Interviewer: What is the target, and where is the site?

Designer: It is a DUF3703 domain-containing protein from Actinomycetes, possibly just one domain of it. The site is mostly helical, mixing charged side chains with alanines and aromatic rings. Structures and binding effects here are all computational predictions, with no experimental measurements behind them.

Interviewer: The target sequence is MTRMPERIRAAYNAEMYDVGTTSEDAQKWIHLEQAHILAQPYPWPHTRNHVAMLTLALRQRDWREARGQLVRIVVAAPGSVLGRYPSGNTGRTAAGLTTPMPIPDQLANLLTNSA

The starting binder is a 122-residue nanobody, numbered sequentially along its chain: QVQLVESGGGSAQPGGSLRLSCAVSGSDLEIPLAGWFRQAPGKQRELVARINAILGRTNYADSVKGRFTISRDNGWNTVYLQSNSLKPEDSAVYYCNVVEAEEGSDYSDEYWGQGTQVTVSS

In silico complex, binder last:
């Protein structure tokens, strides 16, 4: 099981931190989605990210998102450990559990330069 | 010890511009987040602009989008807020904020400047 590289950890922690500092819900979800893409290979950061998504969904009374996040919390660590996660997936319920998505250029650059 | 020194505040007319600066000193660590917050009397402190130095990403409050620009001087550890098209509603004390992460830590330390007053008269 590979440890999260330090620069990726710093980016992940920064995105998770800023969920609490912005008041705009759409921006909170952008932070959580970026953190999800970075965290998928790593069991604990991946699960922590989904717990934060569940928390936000509950505060917004978004029950469809909340149910999807409950499922994702259960499968996140096993998926990370087994290497079975869809590259670039945002982690949102609407994205689908197994759907690969394009990695945004900024994150792709970070992942390439931090390897 | 991280220290933040803000400057550039003052008075402006509606439609005017101010450039706020925040000099960051005393840090040996990469600073992943820097930003500007503001607090008007009787209101909670709110985020105005944020820059994520690792991702190269900026975020703005809806109330300032298109008018304010956050930037950073790569060589001098200075964070700027260019505040254009100022409105009386922008009057507040503006605070510089940086968030520093220790290597290998899941926790971050945040630091604040002393604040600089921006007043937009009507």
């Amino acid at each position: 099981m590979t440890r999260m590289p330090e620069r990726i950890r710093a980016a992940y922690n920064a995105e998770m931190y800023d969920v609490g500092t912005t008041s705009e819900d759409a921006q909170k979800w952008i932070h959580l989605e970026q953190a999800h893409i970075l965290a998928q290979p790593y069991p604990w950061p991946h699960t922590r990210n989904h717990v934060a998504m569940l928390t936000l969904a509950l505060r917004q009374r978004d029950w469809r998102e909340a149910r999807g996040q409950l499922v994702r919390i259960v499968v996140a660590a096993p998926g990370s450990v087994l290497g079975r996660y869809p590259s670039g997936n945002t982690g949102r319920t609407a994205a689908g559990l197994t759907t690969p998505m394009p990695i945004p250029d900024q994150l792709a650059n970070l992942l390439t330069n931090s390897a | 010890q991280v220290q933040l020194v803000e400057s550039g505040g003052g008075s402006a007319q509606p439609g005017g511009s101010l450039r706020l600066s925040c000099a960051v000193s005393g840090s040996d660590l990469e600073i992943p987040l820097a930003g500007w917050f503001r607090q008007a009397p009787g209101k909670q402190r709110e985020l105005v602009a944020r820059i994520n130095a690792i991702l190269g990403r900026t975020n703005y409050a809806d109330s300032v989008k298109g008018r304010f620009t956050i930037s950073r001087d790569n060589g001098w550890n200075t964070v700027y807020l260019q505040s254009n098209s100022l409105k009386p509603e922008d009057s507040a004390v503006y605070y510089c904020n940086v968030v520093e992460a220790e290597e290998g830590s899941d926790y971050s330390d945040e630091y604040w400047g002393q604040g600089t007053q921006v007043t937009v008269s009507s």

The first design makes the binder swaps L33→F/S105→R. What do the original residues do?

Designer: L33, in CDR1, rests against target A14, Y17 and D18, while the backbone of S105, in CDR3, hydrogen-bonds to target N13. The calculation strongly disfavors the pair and finds no reliable binding pose. Both replacements are bulkier, so crowding is plausible, but either could be responsible.

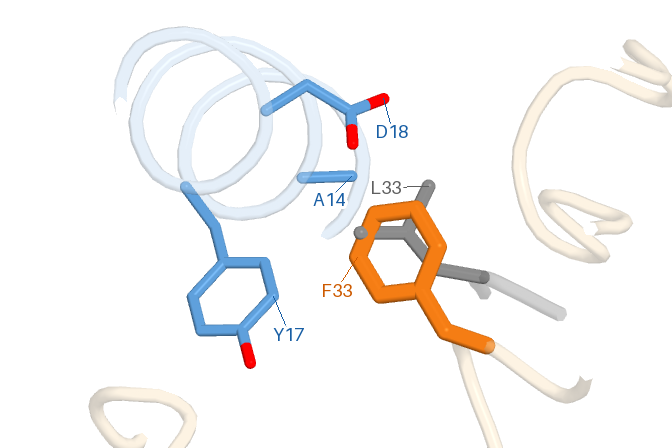
L33→F beside target A14, Y17 and D18, with the old side chain gray, the new one orange and target residues blue. Here and below, any dashes link polar atoms that lie close in one sampled model; the description keeps to bonds found in a majority of the models.

Interviewer: From the starting design again, what about I54→L/L55→F/E110→D?

Designer: In CDR2, I54 nestles among target R7, A10, A11 and L110, and L55 lies against target E15 and L107. E110, in CDR3, hydrogen-bonds to target Y17. This design is heavily disfavored, with no dependable placement on the target. Reshaping neighboring hydrophobic residues may spoil their fit, though that is a guess.

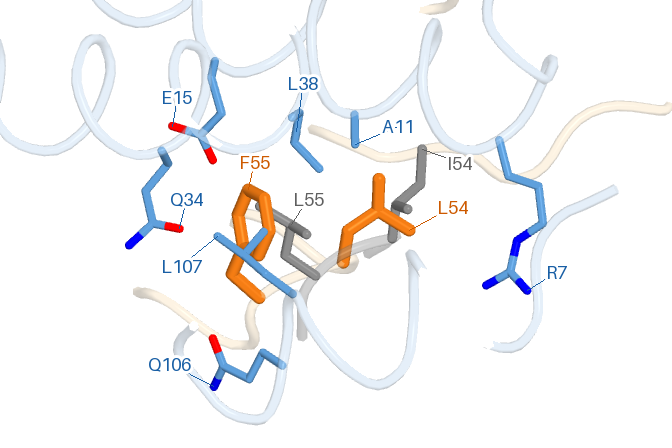
L55→F and I54→L near target R7, A11, E15 and L107.

Interviewer: And R50→K/G104→N?

Designer: R50, in CDR2, forms a salt bridge with target D18, and the backbone of G104, in CDR3, hydrogen-bonds to target E6. The calculation comes out strongly against the design and cannot settle on a pose. Lysine keeps the charge but lacks arginine's reach and flat hydrogen-bonding group, while asparagine restricts a backbone that glycine leaves flexible. Either could matter.

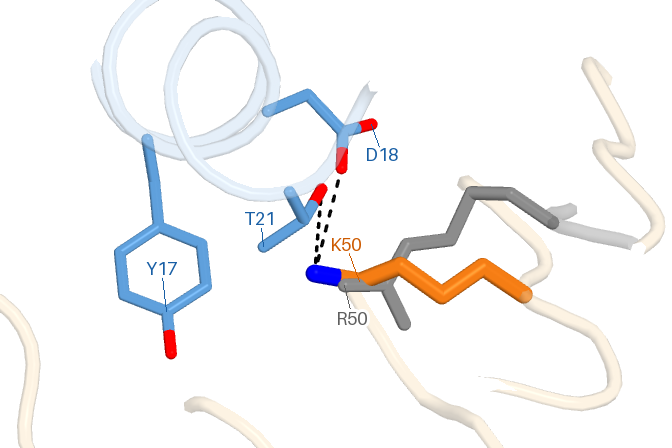
R50→K with target Y17, D18 and T21.

Interviewer: What happens with R50→K/I54→M/S105→K?

Designer: These alter the bridge to target D18, the contact around target A10 and A11, and the residue bonded to target N13. It is strongly disfavored too, and its pose is uncertain. R50→K recurs, which casts suspicion on it without isolating it.

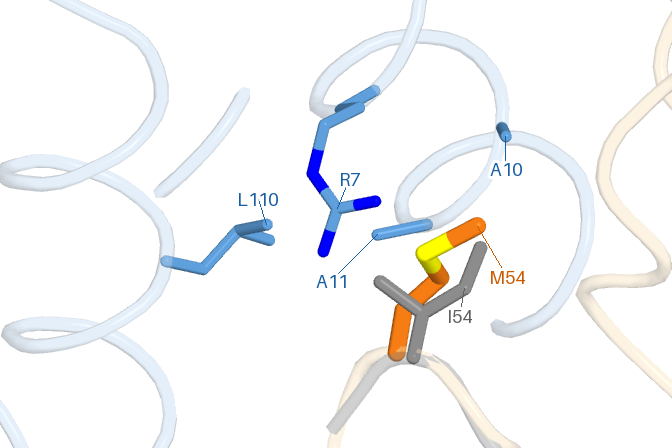
I54→M among target R7, A10, A11 and L110.

Interviewer: How does L33→K/N59→L fare?

Designer: L33 covers target A14, Y17 and D18, and N59, in CDR2, leans on target Q27. The design is disfavored by a wide margin, with no trustworthy complex. Lysine could in principle pair with D18, but placing a charge against alanine and a tyrosine ring may be costly. The effect of losing N59 can't be separated out.

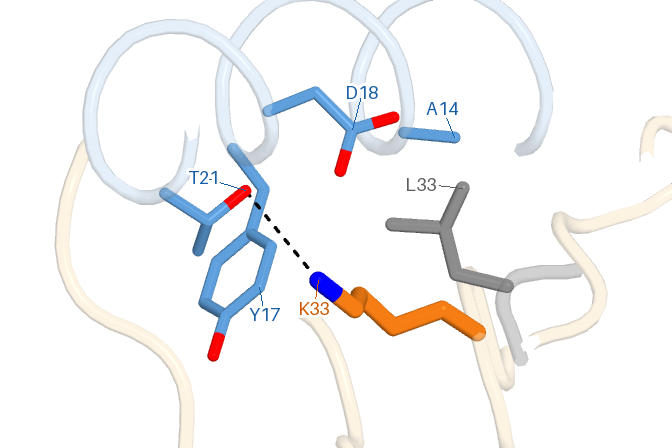
L33→K near target A14, Y17, D18 and T21.

Interviewer: Take A101→S/D106→F, both in CDR3.

Designer: A101 has no consistent target contact, and D106 makes a salt bridge with target R9. The calculation favors this design, making it the best design so far, and both swaps carry forward. S101 hydrogen-bonds to target N13. F106 settles among target M4, R9, Y12, W44 and P45, and its backbone bonds to target R48. Burying a ring in that largely hydrophobic pocket probably outweighs the salt bridge, although the serine may contribute too.

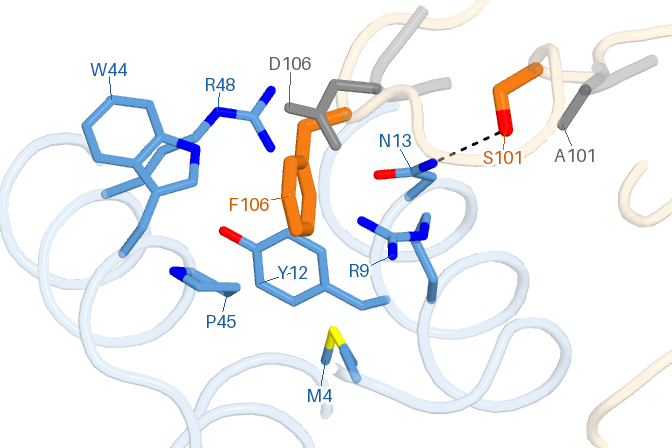
D106→F and A101→S with target M4, R9, Y12, N13, W44, P45 and R48.

Interviewer: Building on that, what about D28→I/S105→T?

Designer: D28, in CDR1, makes no lasting contact, and S105 has its backbone bond to target N13. The calculation is indifferent, so neither swap is kept. I28 stays out of the interface, while T105 bonds through its backbone to target R9 as well as N13. Elsewhere, binder R57 gains a hydrogen bond to target H31, and F106 loses its bond to target R48. The gains and the loss may cancel.

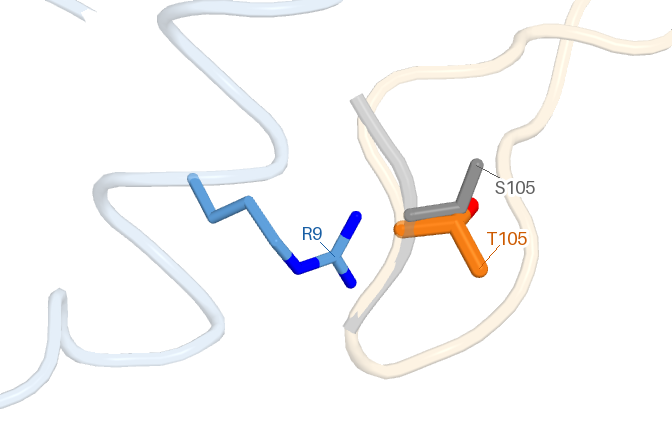
S105→T beside target R9.

Interviewer: What does R50→Y/G104→M/S105→N do?

Designer: In the best design so far, R50 bridges to target D18 and hydrogen-bonds to target T21, while G104 and S105 make backbone bonds to target E6 and N13. This combination is sharply disfavored, and no convincing pose emerges. Tyrosine cannot supply the salt bridge, and larger side chains may distort the CDR3 loop.

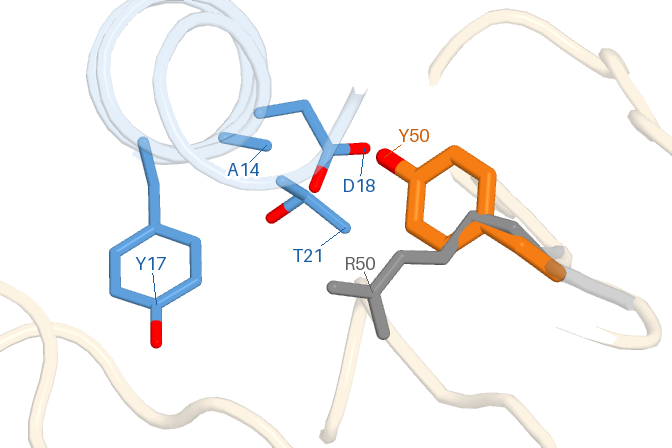
R50→Y, laid onto the earlier design's pose, near target A14, Y17, D18 and T21.

Interviewer: And G104→R/S108→W?

Designer: G104 bonds to target E6, and S108, also in CDR3, sits against target Y17. The calculation disfavors the pair. R104 preserves the backbone bond but brings its positive charge close to target R3. W108 still lies against Y17, and binder S101 picks up target A10. Charge repulsion is a likely cost, though the tryptophan's bulk could also count.

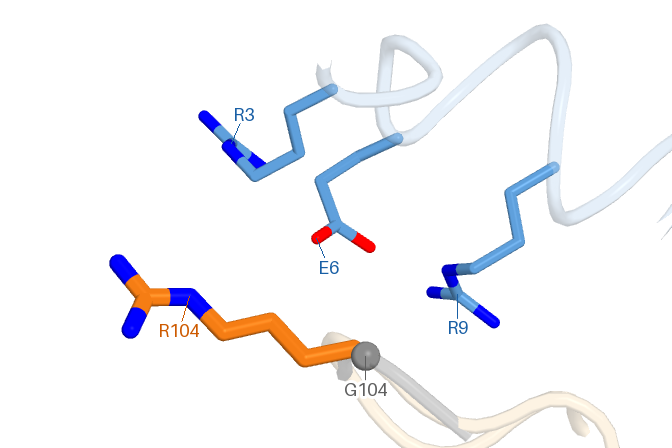
G104→R with target R3, E6 and R9.

Interviewer: How about I54→L/S101→Y/S108→Q?

Designer: I54 contacts target R7, A10, A11 and L110, S101 hydrogen-bonds to target N13, and S108 touches target Y17. The design is strongly disfavored. L54 retains only the alanines, Y101 trades its hydrogen bond for contact with A10, and Q108 meets N13 and Y17. Binder R57 gains target H31 and F106 gains N13, but F106 loses target W44 and R48, and framework F37 leaves target T21. Such scattered changes suggest a shifted binder, perhaps displaced by the large tyrosine.

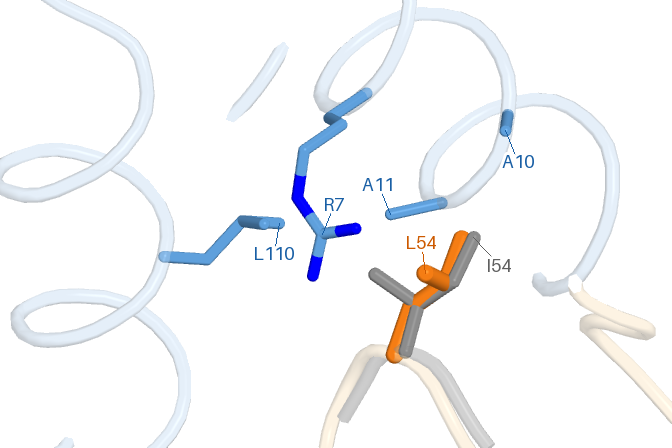
I54→L with target R7, A10, A11 and L110.

Interviewer: What of R57→K/F106→Y?

Designer: R57, in CDR2, has a salt bridge to target E15, and F106 occupies the pocket by target Y12 and W44. The result is neither favored nor disfavored, and the swaps aren't retained. K57 keeps the bridge, hydrogen-bonds to target Q34 and touches target Q106. Y106 reproduces the phenylalanine's contacts, so the pocket appears to accept either ring.

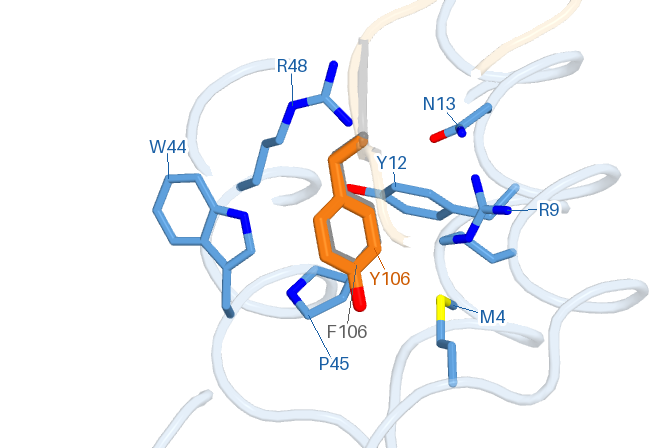
F106→Y among target M4, R9, Y12, W44, P45 and R48.

Interviewer: Suppose the swaps are I54→T/F106→I.

Designer: I54 covers the patch around target A10 and A11, and F106 spans target M4, R9, Y12, W44 and P45. The calculation weighs heavily against this one. T54 holds only target A11 and L110. I106 keeps Y12, W44 and the backbone bond to target R48, but no longer reaches the rest. Binder E30 also loses its salt bridge to target R7. Both smaller side chains probably leave hydrophobic surface poorly covered.

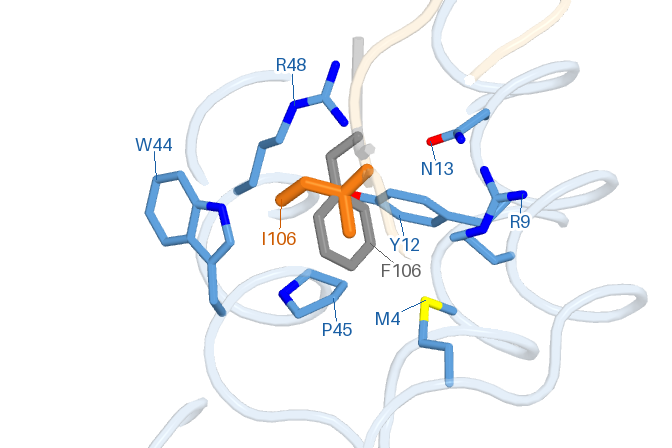
I106 replacing F106, the swap F106→I, near target M4, R9, Y12, W44 and P45.

Interviewer: What comes of R57→T/E103→P/E110→D?

Designer: R57 pairs with target E15. E103, in CDR3, lies against target E6, which has the same charge, and E110 hydrogen-bonds to target Y17. This design is favored and becomes the best design so far, with all three swaps carried forward. T57 gives up the bridge and just brushes target Q106, P103 grazes target E6 and R9, and D110 both bonds to Y17 and rests against it. Relieving repulsion and stiffening the loop may help, but no swap earns the credit alone. E110→D appeared in a disfavored design earlier, so its context evidently matters.

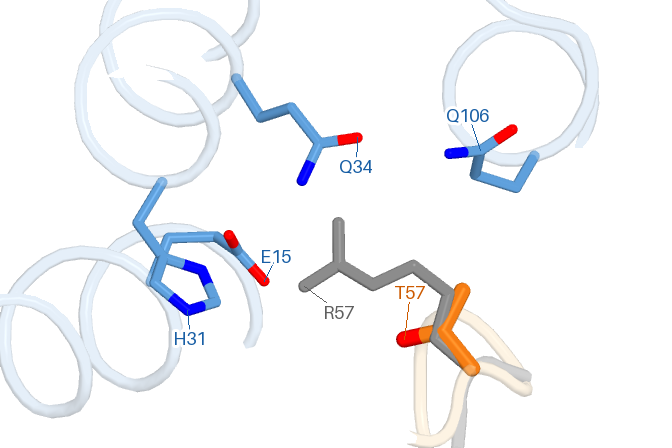
R57→T with target E15, H31, Q34 and Q106.

Interviewer: From there, what about P32→V/L33→P/F106→Y?

Designer: P32, in CDR1, has no regular contact, L33 now lies against target A14 and Y17, and F106 fills its pocket. The calculation strongly disfavors the set. V32 skims A14, and P33 touches A14 and target D18 but loses Y17. Binder F37 and I54 lose target T21 and A11, respectively. Y106 keeps the pocket contacts and was tolerated before, so moving the proline within CDR1 is the likelier cause.

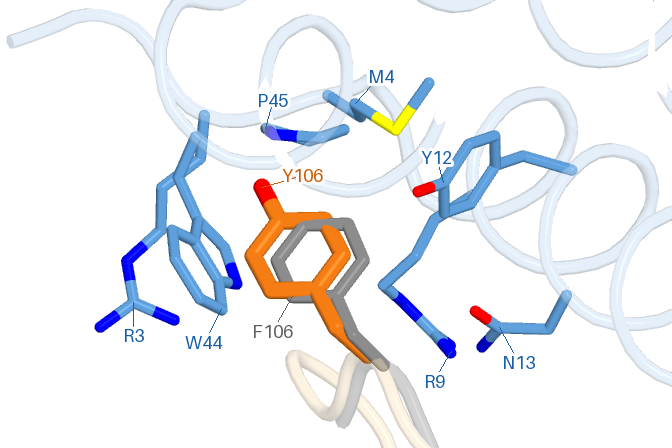
F106→Y near target M4, R9, Y12, W44 and P45.

Interviewer: And I54→V/Y107→I/S108→V?

Designer: I54 currently contacts target A10, A11 and L110. In CDR3, Y107 lightly touches target N13, W44 and R48, and S108 meets target Y17. The calculation rates this about level with the best design so far, which stays unchanged. V54 keeps the same partners, I107 drops out of contact, and V108 lies against both N13 and Y17. Binder S101 gains target A10, while F106 loses its bond to R48. Valine seems an adequate substitute at 54, with the other changes possibly offsetting each other.

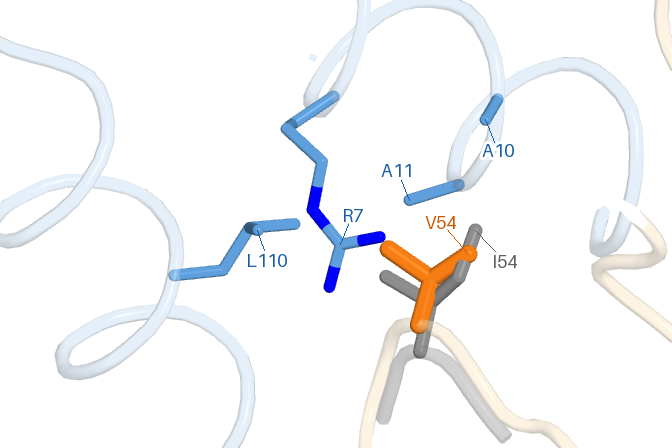
I54→V beside target R7, A10, A11 and L110.

Interviewer: How is L33→F/R50→E received?

Designer: L33 sits against target A14 and Y17, and R50 lies along target D18, forming its salt bridge. The pair is heavily disfavored, leaving no credible pose. Glutamate would face D18 with a like charge, and phenylalanine may be too large for its space. Both positions have featured in other disfavored designs, so the blame stays unassigned.

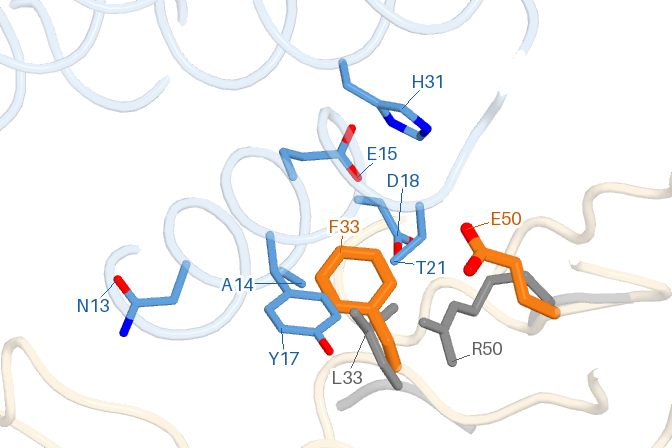
L33→F and R50→E, laid onto the earlier design's pose, near target A14, Y17, D18 and T21.

Interviewer: What about I54→L/E102→K?

Designer: I54 contacts target A10, A11 and L110, and E102, in CDR3, is only in glancing contact with target R9. The calculation shows no real preference, and the swaps are left behind. L54 loses L110, K102 makes a backbone bond to R9, and binder L33 slips off target Y17. Leucine can therefore be tolerated at 54, suggesting that its companion swaps mattered in the earlier designs containing it.

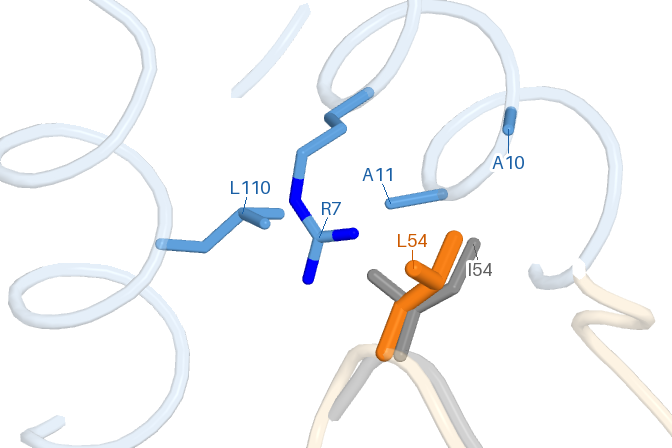
I54→L near target R7, A10, A11 and L110.

Interviewer: Consider A53→E/S108→V.

Designer: A53, in CDR2, has no persistent contact, and S108 touches target Y17. The calculation favors the pair, so both are kept in a new best design so far. E53 sits at the edge of target R7, and V108 contacts target N13 and Y17. Binder P32 gains target A14, and S101 gains target A10. Valine may fit more snugly, and glutamate may draw on R7's charge without forming a salt bridge. Since S108→V also appeared in a neutral design, it can't simply be given the credit.

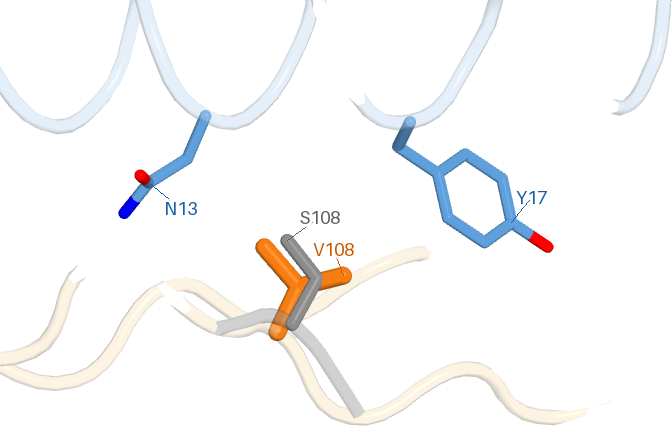
S108→V with target N13 and Y17.

Interviewer: And L33→R/D110→Q?

Designer: L33 lies against target A14 and Y17, and D110 touches and hydrogen-bonds to that same tyrosine. This design is strongly disfavored by the calculation. R33 keeps A14 and forms a salt bridge with target D18, but abandons Y17, while Q110 preserves the aspartate's contacts. Binder P32 gains target A10, and R50 adds contact with D18 and target T21. Binder L55 loses target Q106, and S101 loses A10. The new bridge apparently doesn't repay the lost hydrophobic fit, though removing D110's charge may matter too.

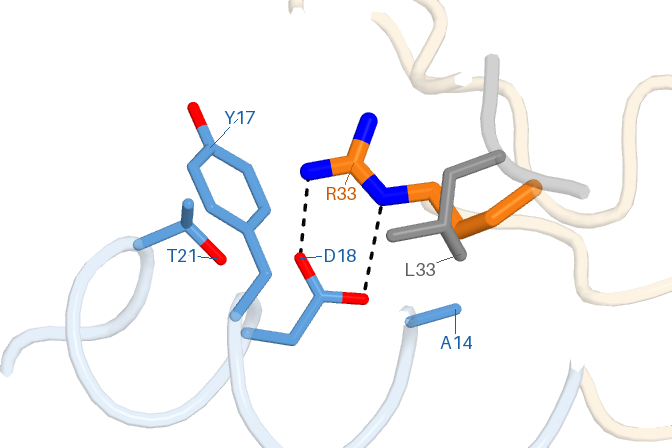
L33→R with target A14, Y17, D18 and T21.

Interviewer: Which design is best overall?

Designer: The one carrying A53→E/R57→T/A101→S/E103→P/D106→F/S108→V/E110→D. The calculation favors it far above the start, and its predicted interface is confident. Its sequence is QVQLVESGGGSAQPGGSLRLSCAVSGSDLEIPLAGWFRQAPGKQRELVARINEILGTTNYADSVKGRFTISRDNGWNTVYLQSNSLKPEDSAVYYCNVVESEPGSFYVDDYWGQGTQVTVSS

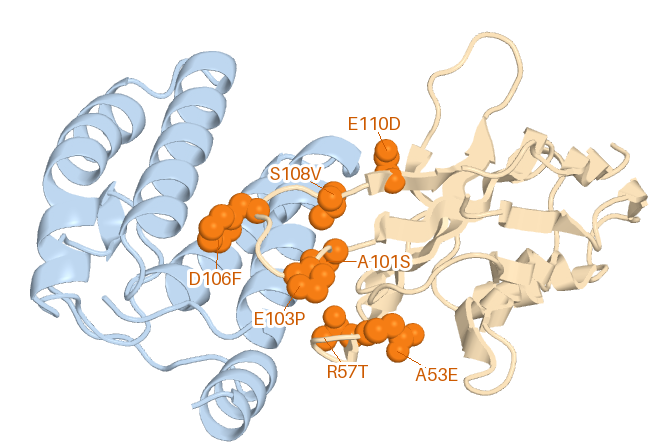
The whole final complex, with the target pale blue, the binder pale orange and side chains that differ from the start as orange spheres.

Interviewer: So what does this target want from a binder?

Designer: The predictions favor an aromatic ring at binder position 106, phenylalanine or tyrosine, in the pocket of target M4, R9, Y12, W44 and P45. They favor a branched hydrophobic residue at 54 over target A10 and A11, with L55 nearby against target L107. Around target Y17 they favor compact nonpolar side chains, namely binder L33, V99 and V108, with D110 providing a hydrogen bond.

The favored polar contacts are salt bridges from binder R50 to target D18 and from binder E30 to target R7, plus hydrogen bonds from binder N52 to target E15 and from binder S101 to target N13. Glycine at 104 and serine or threonine at 105 suit the backbone bonds to target E6 and N13.

Every design replacing L33, R50 or G104 is disfavored, so those look best left alone, although none was swapped by itself. The predictions also argue against bulky residues at 101 and 105, shrinking the ring at 106, placing like charges near target R3, E6 or D18, and giving up hydrophobic fit merely to add a salt bridge.